The target was a bacterial glutaredoxin, a small thiol redox protein. The site lay where a glutamate-rich helix runs into a loop carrying a methionine, an arginine and a threonine, and the binder was an antibody Fv.

Target sequence: MASVIIYTKNNCPFCVAAKSLLERRQVPFDEVNIQRWSIEEVEKLAERSGMRTVPQIFFGDEVIGGCDELVAKDQQEGSLDSLKSAA

Starting design: VH: QVQLVQSGAEVKKPGASVKVSCKASGYDFTSKWMHWVRQAPGQGLEWMGETGAKRGRATYNEKFKGKATMTRDTSTSTAYMELSSLRSEDTAVYYCTIIEGLDHGLEYWGQGTLVTVSS VL: DIVMTQTPLSLSVTPGQPASISCRSSQSDDGFFGFNSYEWYLQKPGQSPKLLIYKATNLESGVPDRFSGSGSGTDFTLKISRVEAEDVGVYYCFQDSEYPMTFGQGTKLEIK

Co-folded model of the target and the binder:
């Protein structure tokens, strides 16, 4: 549905921070909680992203990264408006 | 048969750079993460970082950020590690190695590349 | 950083006798996505390291069954039921559960 998807786990402060930033910038996103995923499912996600940690943030098929990368994007661009378009 | 074949030994002066290659064969290069491990003479093993299998995203041991740059070229099935601003403390054997999955270990190792930094 | 502490740092063993090497991690963790691995490696003289044990207890393919791993939480043990001459080298424990991934200091095994 939304072009932005954030993959999260329970008890993840960086996941909370990343979602809060997306919300503050009014970026629509879907959250996928991976807490109960199998090892095969998380390995496929990790191969798509090149990341072993959460949160993992995608814009369509593009990997934005984790919380730090989202923050850096917001700082460099002065907004997250680029994430509000269709991917 | 999985093989990781590294470039040959290098002798460098302080301040130079070196790029170590690791040619992979016998598996789908885009299916396994590449790791780099160093071993200074007479010392133990030290994990330097890794690259993701498909996109080549690198995650570094903070100790080597700014020192090491890890890349991969899927068209040649070759991984690279470049070391910049070499110092004598960088003298070591550098290994590439790959991991099967999240709950497995570093299953296949290259033969190692000795980089000697001497004035 | 997770510190992996091995004991002893060297062993001298009569062929045919057992050997035991301990490794303690400085903290427990769940691993990436809740999946962790603690491993043992052997580096024979002049060779690259070789995986012996993964997930603390699983024997890697091609490794003799005189090797076994045990332990959980923060305490792990590698045992060799009957040491052979080909077992000489340096043994390392390793965690790939948290960045940065870390090895123990190594345990040198020699034949007496």
């Amino acid at each position: 549905m939304a072009s932005v998807i954030i993959y999260t786990k329970n008890n993840c402060p960086f996941c909370v921070a990343a979602k809060s930033l997306l919300e503050r910038r009014q970026v629509p996103f879907d959250e996928v909680n991976i807490q109960r995923w199998s090892i095969e499912e998380v390995e496929k996600l990790a191969e798509r992203s090149g990341m072993r940690t959460v949160p993992q943030i995608f814009f369509g098929d593009e990997v934005i990264g984790g919380c730090d990368e989202l923050v850096a994007k917001d700082q460099q661009e002065g907004s997250l408006d680029s994430l509000k378009s269709a991917a | 048969q999985v093989q990781l074949v590294q470039s040959g030994a290098e002798v460098k002066k302080p301040g130079a750079s070196v790029k170590v290659s690791c040619k992979a064969s016998g598996y789908d290069f885009t299916s396994k993460w590449m790791h780099w491990v160093r071993q200074a003479p007479g010392q133990g093993l030290e994990w330097m970082g890794e690259t993701g299998a498909k996109r080549g995203r690198a995650t570094y041991n903070e100790k080597f950020k700014g020192k090491a740059t890890m890349t991969r070229d899927t068209s040649t099935s070759t991984a690279y590690m470049e070391l910049s601003s070499l110092r004598s403390e960088d003298t070591a054997v550098y290994y590439c190695t790959i991991i099967e999955g999240l709950d497995h270990g570093l299953e296949y190792w290259g033969q190692g590349t000795l980089v000697t930094v001497s004035s | 950083d997770i510190v992996m502490t091995q004991t002893p740092l060297s062993l001298s063993v009569t062929p045919g006798q057992p050997a035991s090497i301990s490794c303690r991690s400085s903290q427990s963790d769940d691993g990436f996505f809740g999946f962790n691995s603690y491993e043992w490696y052997l580096q024979k003289p002049g060779q690259s390291p070789k995986l012996l044990i993964y997930k603390a207890t699983n024997l890697e393919s091609g490794v003799p069954d005189r090797f076994s791993g045990s332990g959980s939480g923060t305490d792990f043990t590698l045992k060799i039921s009957r040491v052979e001459a080909e077992d000489v080298g340096v043994y390392y424990c390793f965690q790939d559960s948290e960045y940065p991934m870390t090895f123990g200091q190594g345990t040198k095994l020699e034949i007496k």

All structures here were computed, and every binding outcome was a prediction drawn from a modeled interface, not a measurement. Numbering runs sequentially along each chain rather than following an antibody scheme. Binder residues carry the label VH or VL, and unlabeled residues belong to the target.

In the starting model, target R52 was surrounded by VH W33, VH L102, VL F32, VL F33 and VL Y99, and formed a salt bridge with VH E50. VL F35 lay against the helix at S38, I39 and V42, while VH R55 and VH R57 reached toward R48, D61 and E69. Each mutant was built on the running best and compared with it.

The first mutant combined VH G101R with VL D96M and was predicted to stabilize the complex. The glycine in CDR-H3 had only grazed E43, whereas the arginine lay against it and formed salt bridges with E40 and E43. In CDR-L3, the aspartate had made no steady contact and the methionine brushed R52. VH L102 lost its contact with I39. A positive charge beside an acidic helix is an appealing explanation, although neither mutation was tested alone. Both were carried forward in the new running best.

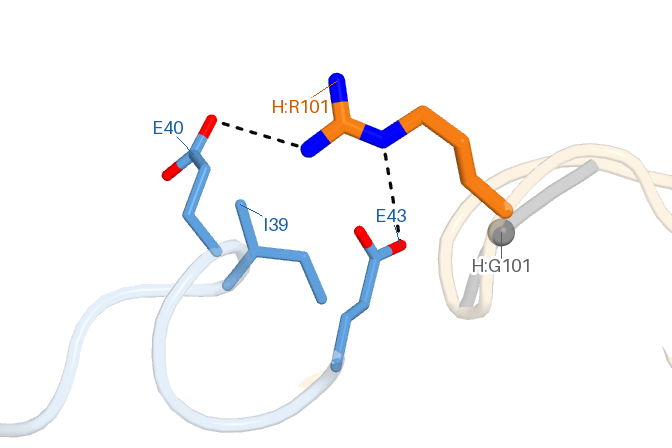
VH G101R beside target I39, E40 and E43, with the old side chain in gray, the new one in orange and target residues in blue. Throughout, dashed lines are the polar contacts of just the one model drawn; the text counts only contacts that most of the models share.

VH W33F with VL D30S was predicted to destabilize the complex severely, and no reliable pose emerged. The tryptophan in CDR-H1 had covered A46, G50, M51 and R52, while the aspartate in CDR-L1 had no steady partner. A smaller ring may have covered that stretch poorly, but this pair alone could not assign the blame.

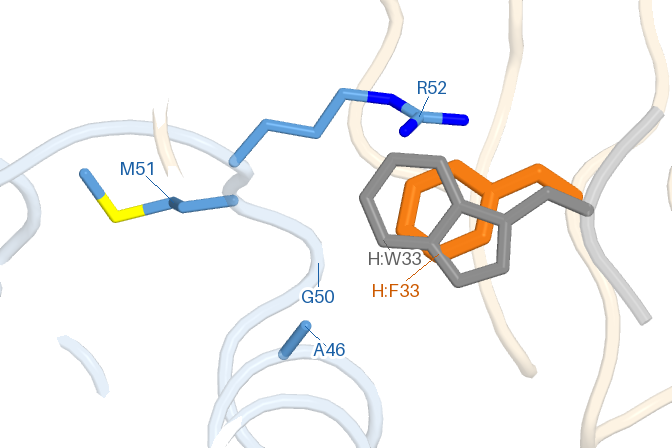
VH W33F laid onto the earlier design's pose, with target A46, G50, M51 and R52.

Pairing VH R57N with VL M101W also gave a large predicted destabilization and left the binding mode uncertain. The arginine in CDR-H2 had rested on G50 and M51 and paired with E69, and the methionine in CDR-L3 had touched R52. Asparagine lacks arginine's reach and charge, and tryptophan could have crowded the surroundings of R52.

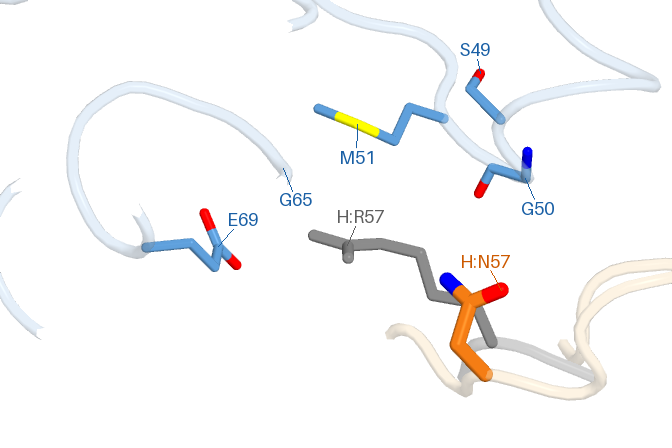
VH R57N placed on the earlier design's pose, near target G50, M51 and E69.

VH R55K and VL F33I together were predicted to leave stability about unchanged. The lysine lay against R48 but lost the arginine's hydrogen bonds to the R48 and D61 backbones and its contact with V63. The isoleucine kept the phenylalanine's contacts with I34, V42 and R52, adding T53 and a backbone hydrogen bond to R52. VL F35 slipped off S38. Gains and losses may have canceled, and neither mutation was kept.

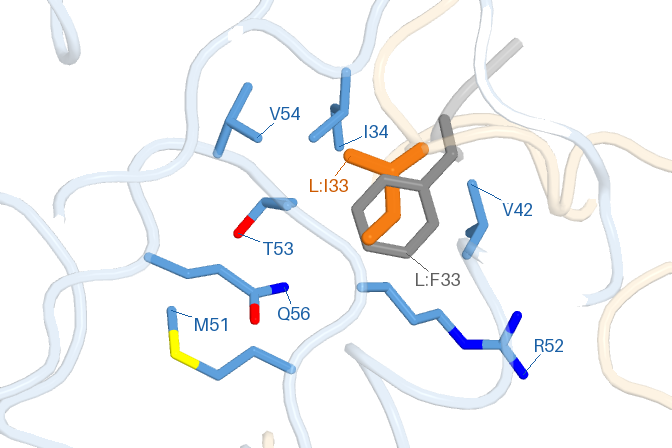
VL F33I among target I34, V42, R52 and T53.

With VH E50I and VL G34Y, the prediction was a strongly destabilized complex, which could not be modeled with confidence. The glutamate had supplied the salt bridge to R52, whereas the glycine in CDR-L1 had hardly touched K9. Isoleucine cannot balance an enclosed positive charge, which may explain the loss, though the bulky tyrosine could also have contributed.

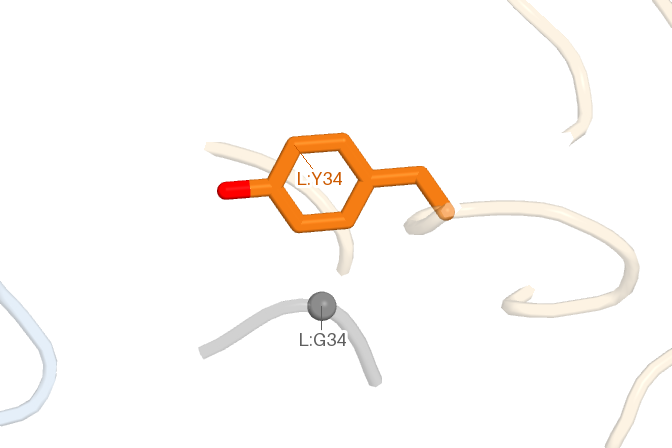
VL G34Y laid onto the earlier design's pose, with no target residue near enough to draw.

VL F35P on its own was predicted to destabilize the complex. The phenylalanine had lain across S38, I39 and V42, but proline held no steady contact. Elsewhere in CDR-L1, VL D30 gained a hydrogen bond to Q35, VL G31 a backbone hydrogen bond to K9, and VL F32 took over I34 from VL F33. VH R101 lost its hold on E43. The new contacts apparently did not repay these losses, and proline may also have reshaped the loop.

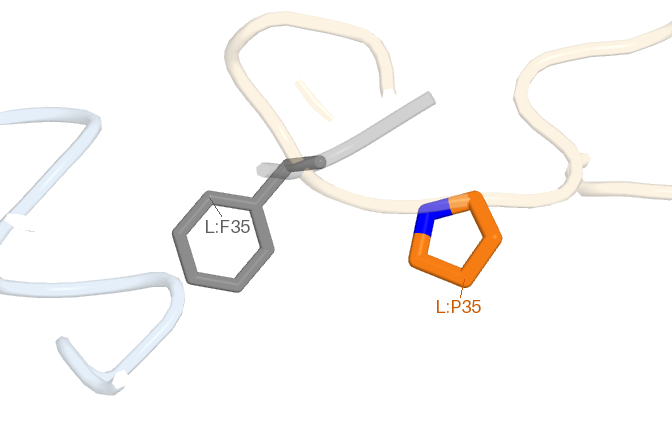
VL F35P with the old binder laid onto the new pose and no target residue within drawing distance.

The single mutation VH W33Y was predicted to destabilize the complex greatly, with no dependable pose. This isolated the position that had covered A46, G50, M51 and R52. Taken with the phenylalanine mutant, it suggested that aromatic character was not enough and that this patch needed the breadth or shape of tryptophan's fused rings.

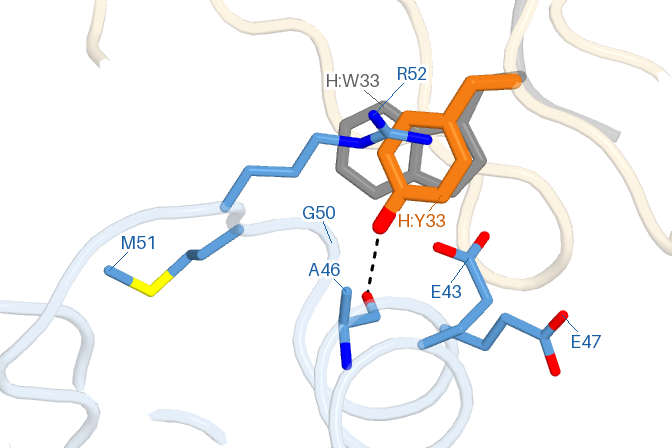
VH W33Y near target A46, G50, M51 and R52.

A large predicted destabilization followed VL F33Y plus VL M101K, and the model found no convincing placement. Both original residues had touched R52, and the phenylalanine had also met I34 and V42. Tyrosine would bring a hydroxyl to that nonpolar patch, and lysine a like charge near R52. Either could have been costly.

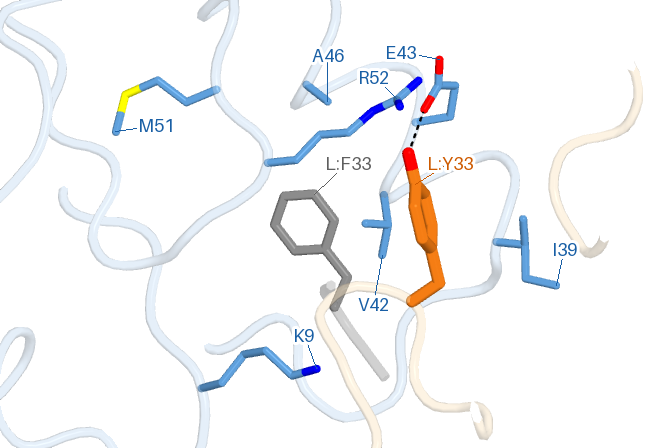
VL F33Y with nearby target residues, including V42, M51 and R52.

VH R57L with VL F33R was predicted to destabilize the complex sharply, leaving the pose unresolved. Leucine could not reproduce the salt bridge to E69, while the new arginine put a positive charge where a ring had rested on I34, V42 and R52. Both changes looked chemically unfavorable, but their effects could not be separated.

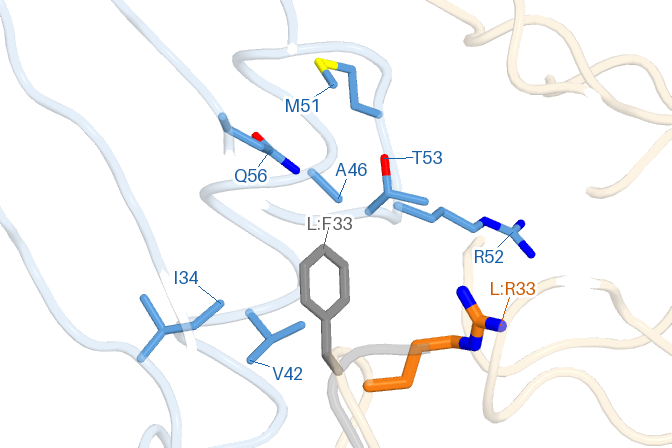
VL F33R beside target I34, V42, R52 and T53.

For VH E50D combined with VL F35V, the model predicted a far less stable complex and offered no trustworthy pose. Each mutation preserved chemical character while shortening the side chain. Aspartate may have fallen short of R52, and valine may have covered too little of S38, I39 and V42.

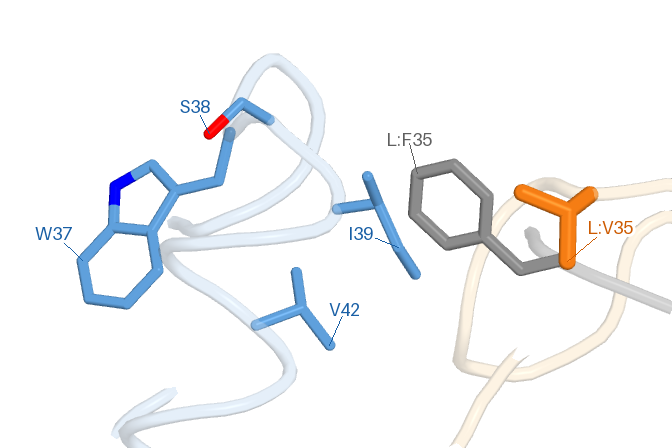
VL F35V next to target W37, S38, I39 and V42.

VL D30S and VL F32S together were predicted to stabilize the complex. VL S30 lightly touched N11, where the aspartate had lacked a steady contact. VL S32 gave up the phenylalanine's contact with R52, stayed on T53 and formed a backbone-to-backbone hydrogen bond with V54. VL G34 gained a similar bond with R52, VL F33 left I34 and V42, and VH D103 no longer sat close to the like-charged E43.

The serines may have let CDR-L1 settle against the target's main chain, though the credit could not be divided. This mutant became the running best. Its tolerance of VL D30S also pointed to VH W33F as the likelier problem in that earlier pair.

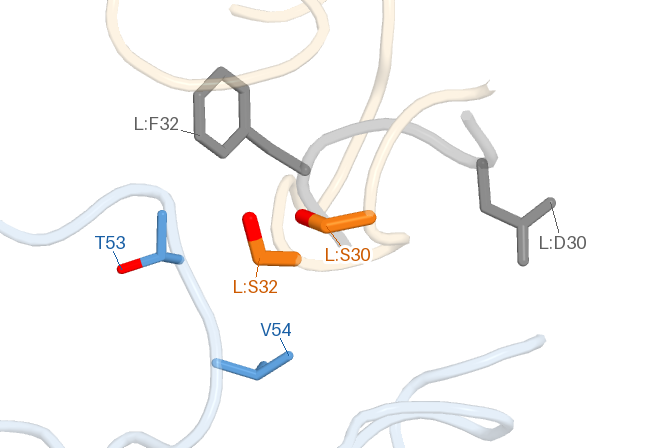
VL F32S and VL D30S, with the old binder laid onto the new pose, near target T53 and V54.

Combining VH R57L with VL F35E was predicted to destabilize the complex heavily, and no clear pose remained. Leucine again removed the charge that had paired with E69, while glutamate replaced the ring on I39 and V42 with an acid beside an already acidic helix. Either change could have been responsible.

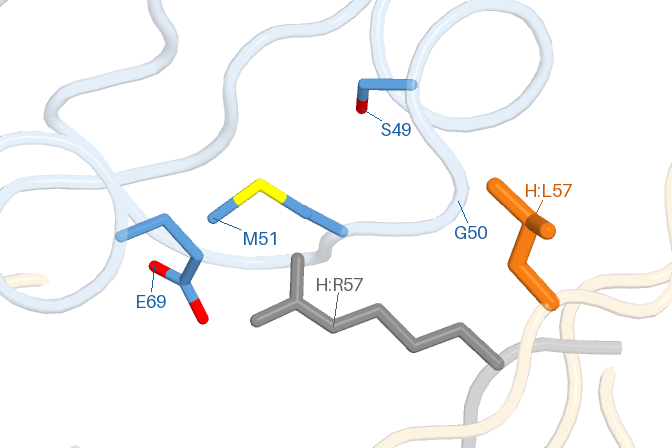
VH R57L near target S49, G50, M51 and E69.

VL F33L alone produced a large predicted destabilization, without a credible pose. In the running best, this phenylalanine lay on R52 and T53 and its backbone hydrogen-bonded to K9. Isoleucine had been tolerated here earlier, but alongside VH R55K and before the serines arrived. The ring may have mattered more in the rearranged loop, or leucine's shape may simply have fitted poorly.

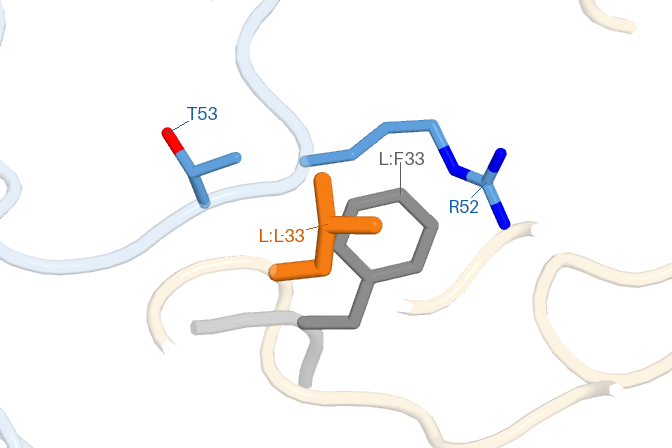
VL F33L beside target R52 and T53.

VH D103E was predicted to destabilize the complex greatly, and its pose was uncertain. The aspartate in CDR-H3 had only rested against I39, a contact that did not explain so large an effect. A longer acid might have approached the target's glutamates or disturbed its own loop.

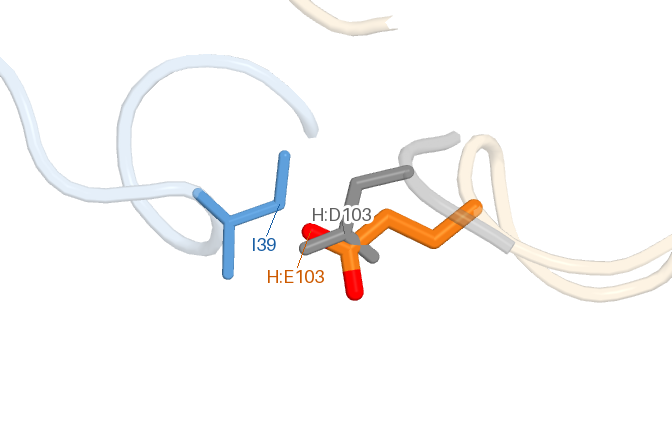
VH D103E next to target I39.

The mutant carrying VH R101F and VL F35R was predicted to be strongly destabilized and could not be placed reliably. The arginine had touched I39 and formed salt bridges with E40 and E43, while the phenylalanine had covered S38, I39 and V42. The exchange presumably mismatched both spots, putting a ring by the acids and a charge on the nonpolar patch.

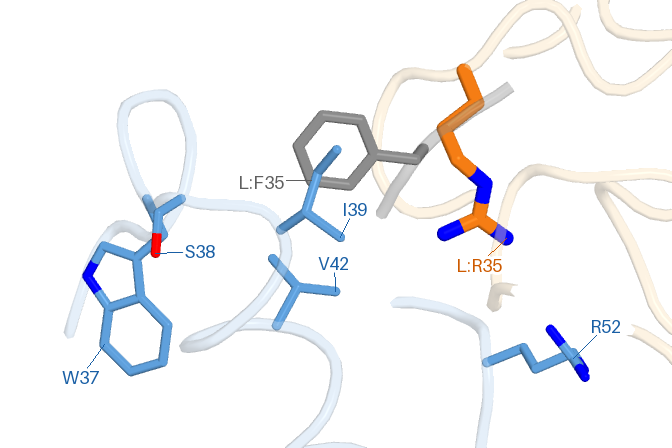
VL F35R with target W37, S38, I39, V42 and R52.

VL G31L was predicted to destabilize the complex by a wide margin. The glycine had skimmed K9 and V54, and the leucine skimmed only K9. VH R55 lost its hydrogen bond to the R48 backbone, and VL F35 lost S38. These modest changes did not account for the size of the effect, although glycine may have allowed a backbone shape that leucine resisted.

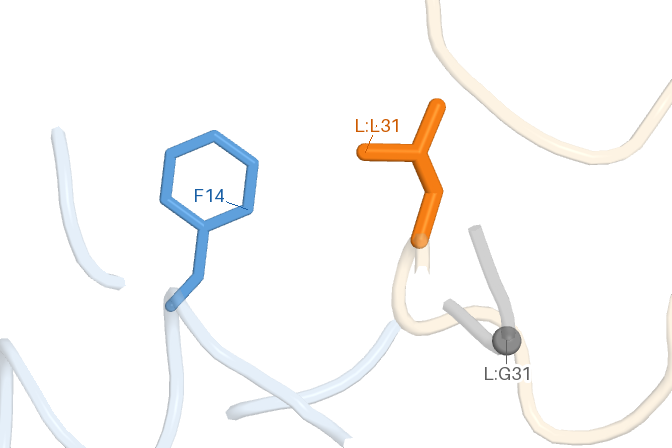
VL G31L near target F14.

Together, VH L102D and VL G34S brought a severe predicted destabilization and no well-defined pose. The leucine had lain against E43 and hydrogen-bonded to it through its backbone, while the glycine had bonded to the R52 backbone. Aspartate beside E43 would invite repulsion, though a cost from the serine could not be excluded.

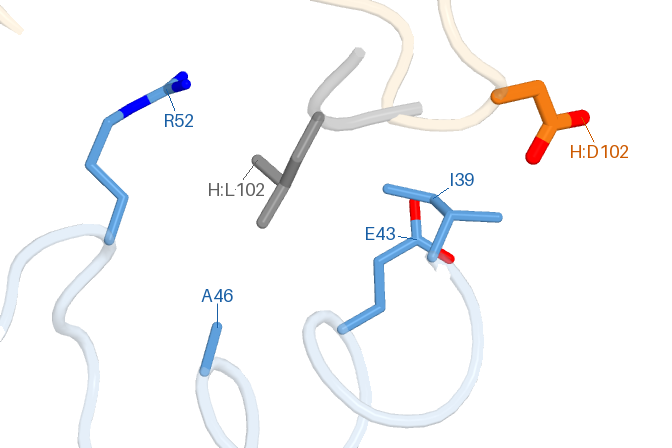
VH L102D laid onto the earlier design's pose, with target I39, E43, A46 and R52.

VL G34L by itself was predicted to stabilize the complex greatly. Leucine kept the glycine's backbone bond with R52, added a backbone hydrogen bond to K9, and nestled against V42, R52 and T53. VH R101 no longer lay against E43 but kept the salt bridge, and VL F35 lost S38. The leucine probably filled nonpolar space left open when VL F33 moved off V42. The tyrosine and serine tried here had each come with another mutation, so they had not shown that glycine was required. This mutant became the running best.

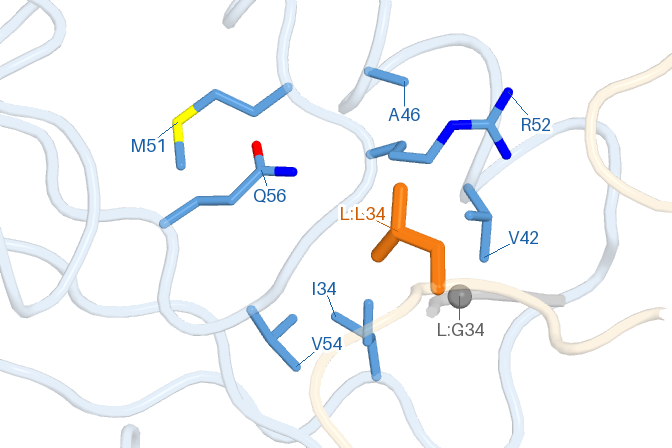
VL G34L among target I34, V42, A46, M51 and R52.

That design was the best overall, carrying VH G101R and VL D30S, F32S, G34L and D96M. Its interface was modeled with confidence, and its complex was predicted to be far more stable than the starting one.

Final design: VH: QVQLVQSGAEVKKPGASVKVSCKASGYDFTSKWMHWVRQAPGQGLEWMGETGAKRGRATYNEKFKGKATMTRDTSTSTAYMELSSLRSEDTAVYYCTIIERLDHGLEYWGQGTLVTVSS VL: DIVMTQTPLSLSVTPGQPASISCRSSQSDSGSFLFNSYEWYLQKPGQSPKLLIYKATNLESGVPDRFSGSGSGTDFTLKISRVEAEDVGVYYCFQMSEYPMTFGQGTKLEIK

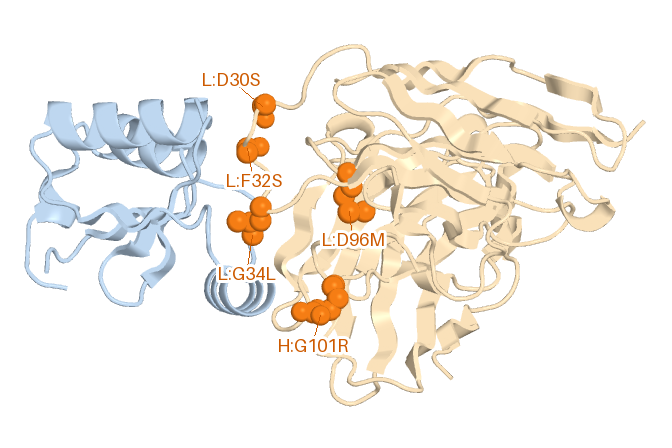
The whole final complex, with the target in pale blue, the binder in pale orange and side chains that differ from the start as orange spheres.

The predictions favored a binder that enclosed R52, with VH E50 balancing its charge and VH W33, VL F33, VL L34, VL M96, VL Y99 and VL M101 around it. The clearest preferences, each tested alone, were tryptophan at VH 33, leucine at VL 34, glycine at VL 31, aspartate at VH 103 and, in the rearranged loop, phenylalanine at VL 33. Phenylalanine at VL 35 suited the nonpolar I39 and V42. Evidence from paired mutations supported arginine at VH 101 facing E40 and E43, leucine at VH 102, and serines at VL 30 and 32 in a loop that hydrogen-bonded to the target's backbone. Arginine at VH 57 also looked worth keeping, although in the final model it touched only G50 and no longer paired with E69.

The predictions argued against smaller rings at VH 33, added bulk at VL 31 and proline at VL 35. Less directly, they disfavored shortening or removing the acid that met R52, putting charges on the nonpolar patch, and adding acids near E40 and E43.